Side-chain preferences of a minibinder against translation initiation factor 2 subunit beta

A tyrosine, set on a helix beside methionine and leucine, was the most distinctive residue of the site studied here. The target was translation initiation factor 2 subunit beta from an unclassified member of Candidatus Bathyarchaeota, and the binder was a 64-residue protein with three helices. All structures and binding outcomes described here were computed rather than measured.

Target sequence: MLNLEDWAHLKELPYSLLDKVKYLLSPQYFPEEPMASSSYEEMLRRALTLLPKKPVKSERFMIPSADTVIVGNRTIIRNFKTIASTLNRKPEHLLRFLCKEAGSAGSLRDDMAEIHGKFSRSQVNRFIRRYVQSYVICPVCKRPDTHLEKHERILYIVCDACGARSPVITR

Starting binder: PPAMNPGLKSESARAVMPILREMARNGVPALEVGEELANYFSDDDFEEMLAQLEDYEDWLRAQQ

The binder's first helix lay along target M43, A47 and L50, its second reached the loop around K57 and R60, and its third faced an arginine-rich helix spanning R121 to R129. Each design was made from, and compared with, the baseline, meaning the best binder so far.

The first design, V16→I with V28→F, was predicted to be an improved binder. In the first helix, valine had touched only target L50, whereas isoleucine also reached A47 and L51. In the following loop, phenylalanine extended a contact with target Y40 to P31, A36, S39 and M43. Both plausibly buried more nonpolar surface, and the pair entered the baseline.

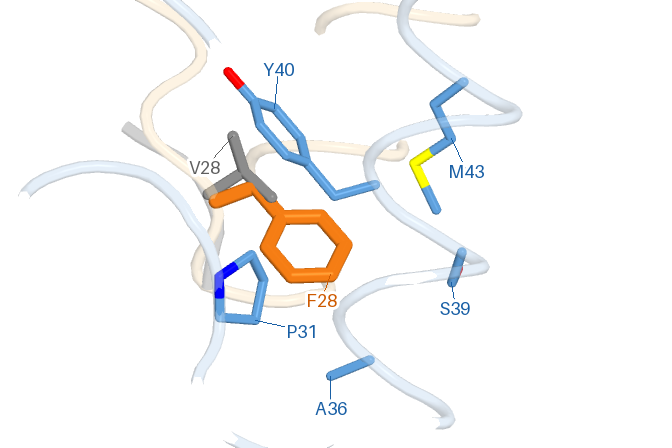
V28→F beside target P31, A36, S39, Y40 and M43, with the old side chain gray, the new one orange and target residues blue. In every panel, a dashed line is a polar contact in that particular model; the discussion ignores those that don't recur across predictions.

M23→Y with F46→Q yielded a binder predicted to grip far less firmly. The first-helix methionine had rested on target M43 and L44, and the third-helix phenylalanine on R129. No reliable pose emerged, so crowding by the rigid tyrosine remained a conjecture.

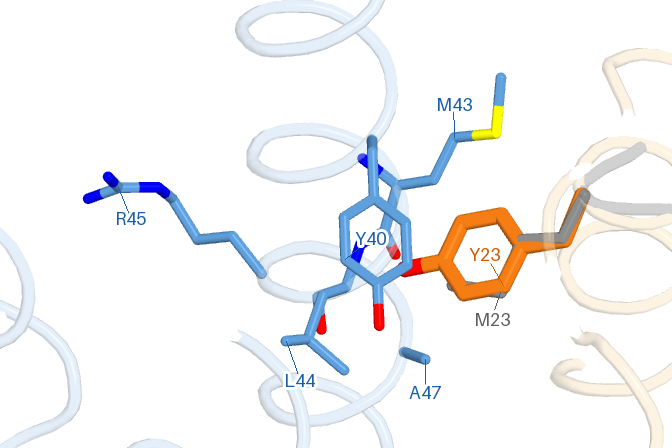
M23→Y laid onto the earlier pose, with target Y40, M43, L44 and A47.

Carrying E32→D and E54→Q, the binder was essentially unchanged in predicted binding. The shorter acid in the second helix kept its hydrogen bond to target Y29 but lost that to S120, while glutamine in the third gave up a salt bridge to R126. Neither lost bond appeared essential, and the baseline stood.

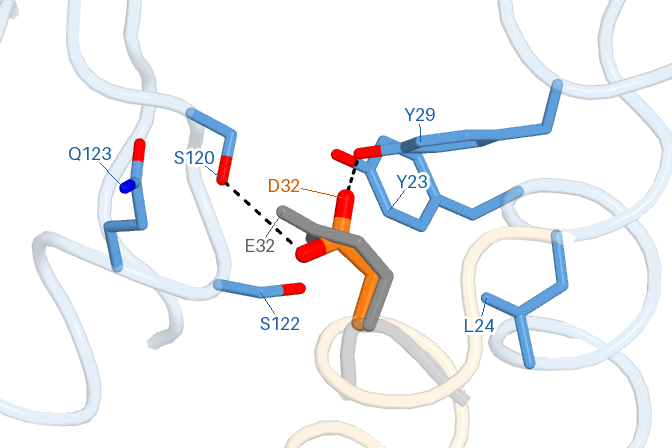
E32→D near target Y29, S120 and S122.

For S12→D with P29→L, the prediction was an impaired binder. Serine in the first helix had hydrogen-bonded to the backbone of target L50; aspartate, a poor donor, merely lay against that residue. Leucine lost the loop proline's contacts with target Y29 and Y40, and the pose shifted.

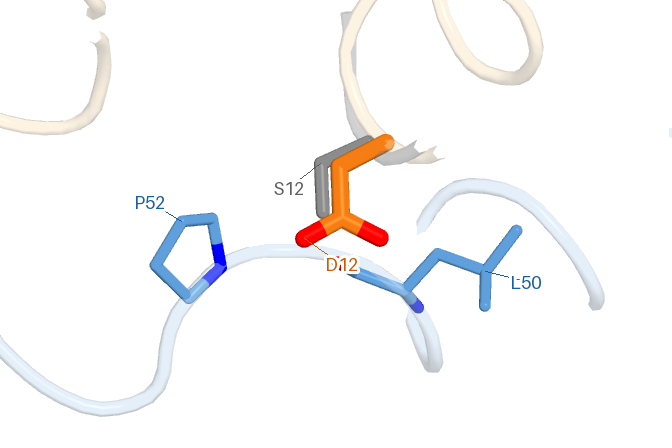
S12→D beside target L50 and P52.

I16→V with N39→F gave a weaker modelled grip. Valine withdrew from target A47 and L51, retaining only L50. Phenylalanine, in the second helix, preserved the backbone hydrogen bonds to target V56 and K57 and added packing on K57, which pointed tentatively to the smaller residue at 16 as the cost.

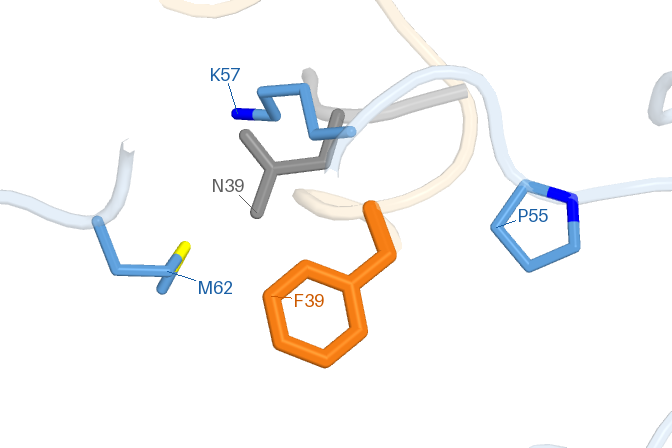
N39→F near target P55, K57 and M62.

With I16→L and A38→I, the binder was impaired in predicted binding. Leucine retained target A47 but lost L50 and L51, suggesting that shape mattered as well as size. Isoleucine at 38, in the second helix, met target R60 and M62 where alanine had only grazed R129, and the binder shifted, breaking its E22 salt bridge to target R46.

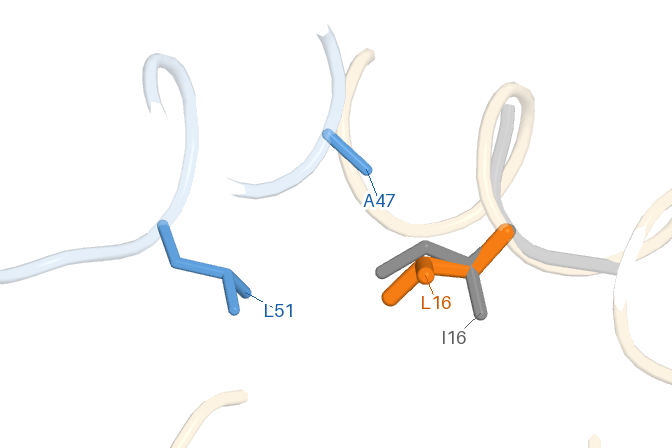
I16→L beside target A47 and L51.

The I16→R and A38→I design was computed to be a poorer binder. It adopted a different pose, with arginine at target L25 and F30 and residue 38 making no lasting contact. A charged side chain probably suited the nonpolar patch at target A47, L50 and L51 badly, although A38→I may have contributed.

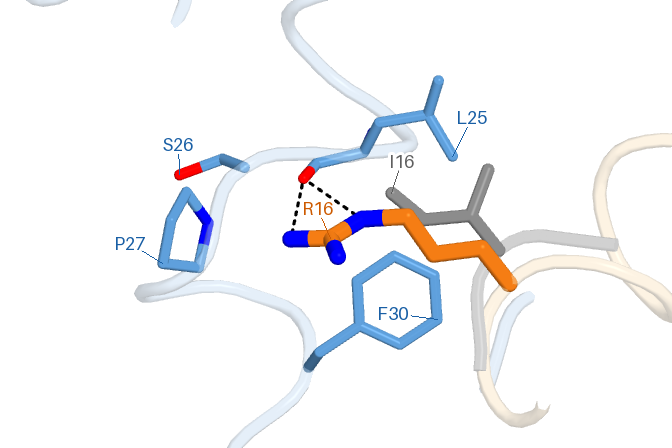
I16→R with target L25, S26, P27 and F30.

N39→Q with F46→E yielded a binder predicted to grip about as firmly as the baseline, which was retained. The backbone bonds to target V56 and K57 disappeared, while glutamate replaced packing on R129 with salt bridges to K57 and R129. Gain and loss may have cancelled. Tolerance of a polar residue at 46 also cast suspicion on M23→Y in the earlier pair.

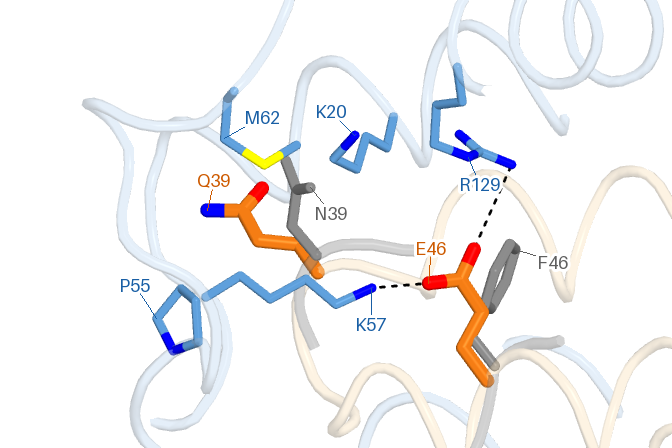
N39→Q and F46→E near target K57, M62 and R129.

Carrying E35→K and A51→D, the binder was greatly improved in predicted binding. The second-helix glutamate had engaged target S122, R126 and R129; lysine instead lay on M62 and hydrogen-bonded to S65. In the third helix, where alanine had made no stable contact, aspartate touched target S122 and formed salt bridges with R126 and R129. Binder E47 also paired with target R129. The third helix thus seemed to take over the arginines, freeing position 35 for another surface. Both substitutions entered the baseline, their separate contributions unresolved.

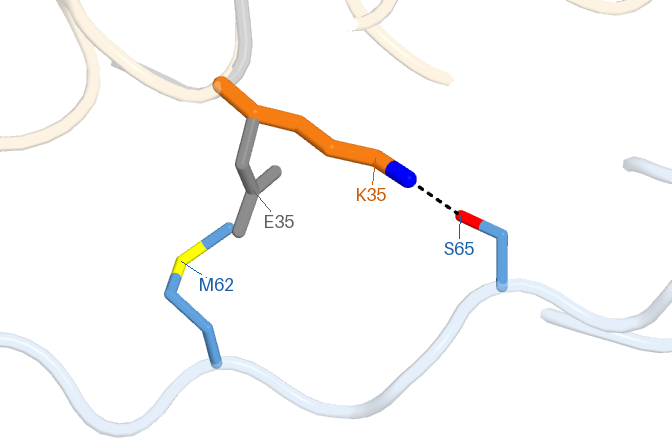
E35→K beside target M62 and S65.

For L31→P with L37→I, the prediction was a severely impaired binder. Residue 31 had only brushed target R121, and isoleucine at 37 still met L51, so these contacts explained little. Proline may have distorted the second helix, since the neighboring binder F28 and P29 lost part of their packing.

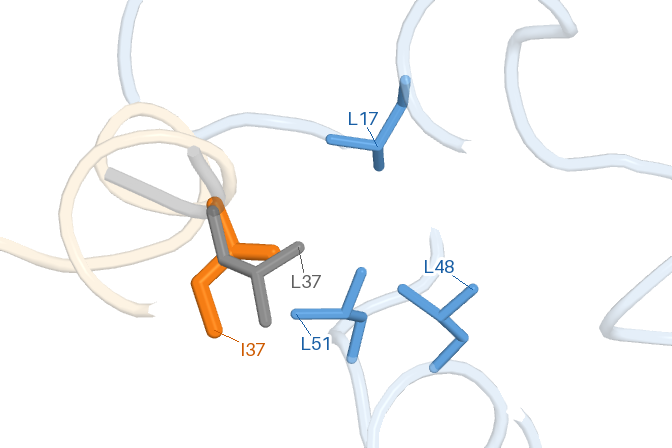
L37→I near target L17, L48 and L51.

F28→H with D55→E gave a looser predicted grip. The smaller, more polar ring kept target Y40 and M43 but lost P31, A36 and S39. In the third helix, the longer acid no longer hydrogen-bonded to target S122. Either loss could have been responsible.

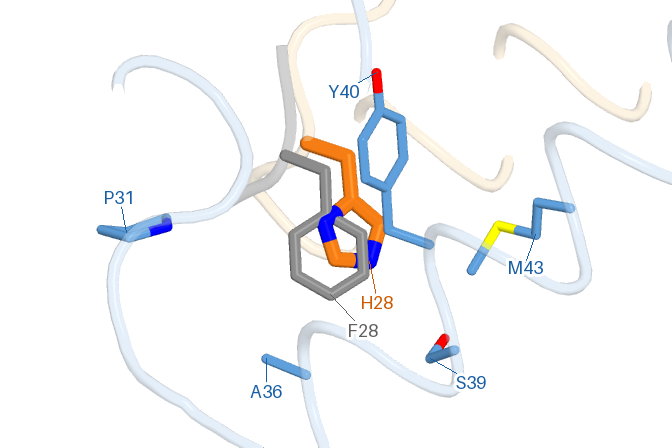
F28→H among target P31, A36, S39, Y40 and M43.

With S42→P and D51→R, the binder was heavily impaired in modelled binding. Loop residue 42 hardly met the target in either form. Arginine at 51 forfeited the salt bridges to target R126 and R129 and brought like charge toward them, the likelier explanation, though proline could also have strained the loop.

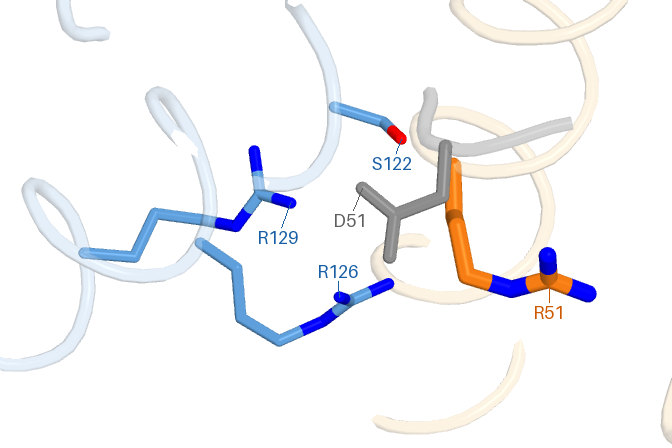
D51→R near target S122, R126 and R129.

The P29→V and V33→N design was predicted to be a far poorer binder. It had no dependable pose. Proline had rested on target Y29 and Y40, and the second-helix valine on L24 and L44, a greasy surface that would presumably repay little of the cost of stripping water from asparagine.

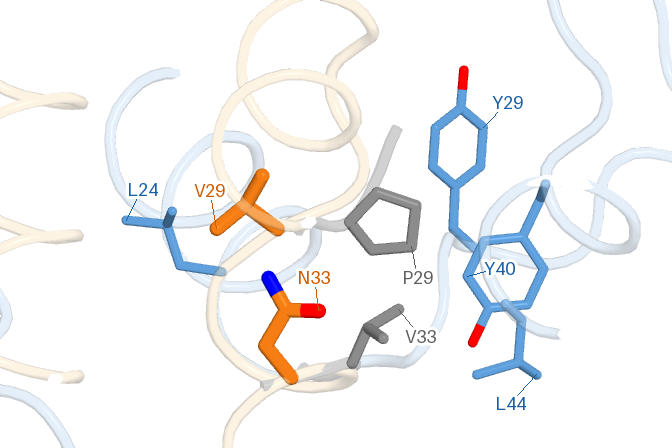
P29→V and V33→N with target L24, Y29, Y40 and L44.

F41→L with E47→D yielded a binder expected to grip much less firmly. Leucine kept the loop's backbone hydrogen bond to target R60 but lost the ring's packing on L51. Aspartate still paired with target R129, making the missing ring the more evident defect.

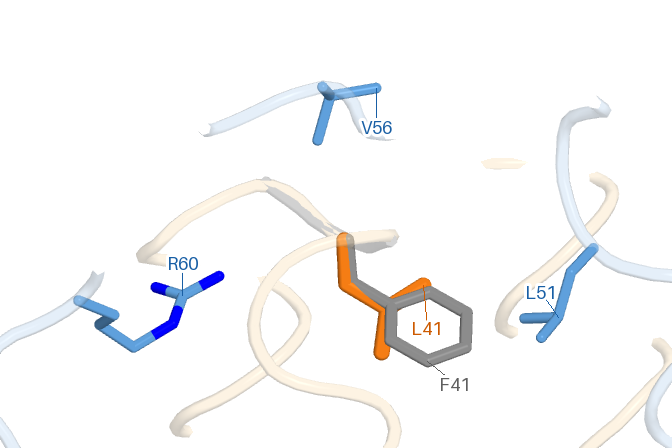
F41→L near target L51, V56 and R60.

Carrying M23→L and L37→A, the binder was much weaker in predicted binding. Residue 23 left target Y40, M43 and L44 for L25, and alanine no longer reached L51. Binder I16 also came away from target L50 and L51, suggesting a wider loosening of the nonpolar interface.

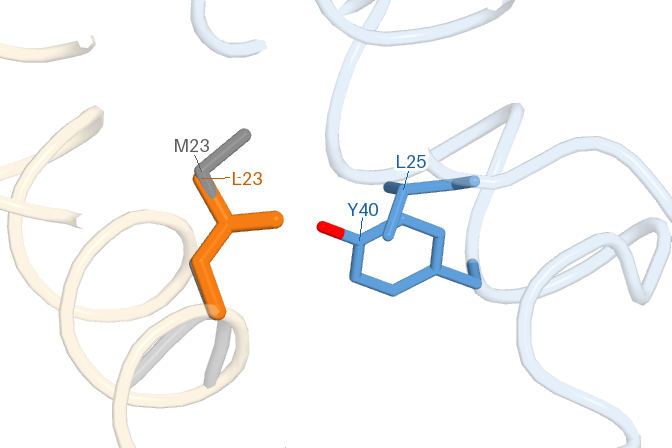
M23→L with target L25 and Y40.

For D43→S with E47→S, the prediction was a greatly impaired binder. These third-helix acids had formed salt bridges, the former with target K57 and R60 and the latter with R129. Neutral serines could not replace them, and binder K35 also lost its hold on target M62 and S65.

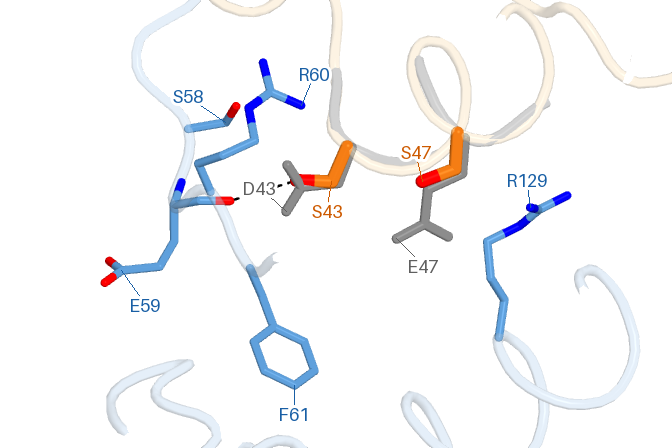
D43→S and E47→S near target E59, R60, F61 and R129.

F28→V with E57→A gave a far weaker computed grip. Valine touched only target F30 and Y40, abandoning most of the surface the ring had covered, while alanine removed a third-helix salt bridge to R121. The former loss agreed with the earlier results at 28, but the two effects were not separated.

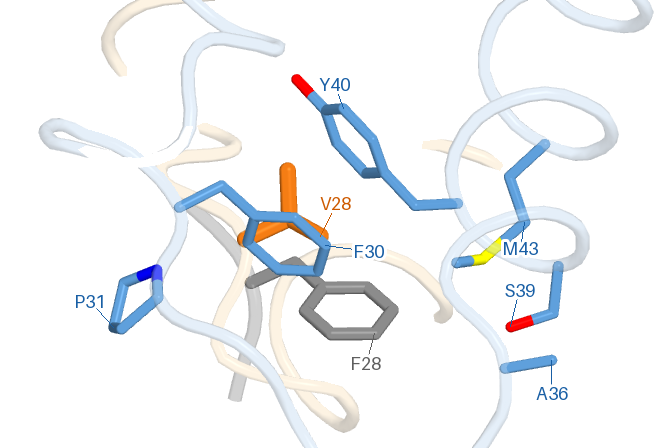
F28→V among target F30, P31, A36, S39, Y40 and M43.

The best design overall carried V16→I, V28→F, E35→K and A51→D. It had a confidently modelled interface and was predicted to bind far better than the starting binder.

Final binder: PPAMNPGLKSESARAIMPILREMARNGFPALEVGKELANYFSDDDFEEMLDQLEDYEDWLRAQQ

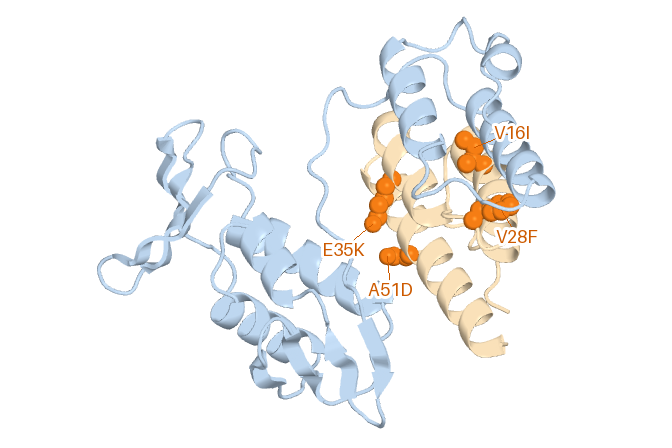
The final complex, with the target pale blue, the binder pale orange and the substituted side chains as orange spheres.

The predictions favored close nonpolar packing along the target helix bearing Y40, M43 and L44, and onward to L51. On the binder, this meant phenylalanine at 28, isoleucine at 16, and retention of M23, P29, V33, L37 and F41. They also favored acids facing the target's basic residues: binder D43 toward K57 and R60, E47 and D51 toward R126 and R129, and E57 toward R121. Lysine at binder position 35, against target M62 and S65, accompanied this arrangement, while positions 32, 46 and 54 tolerated some change in an earlier baseline.

Because substitutions came in pairs, these assignments remain inferences. The predictions argued against shrinking, reshaping or adding polarity to the side chains on the nonpolar surface, against introducing proline into the second helix, and against neutralizing or reversing the charges at binder positions 43, 47 and 51.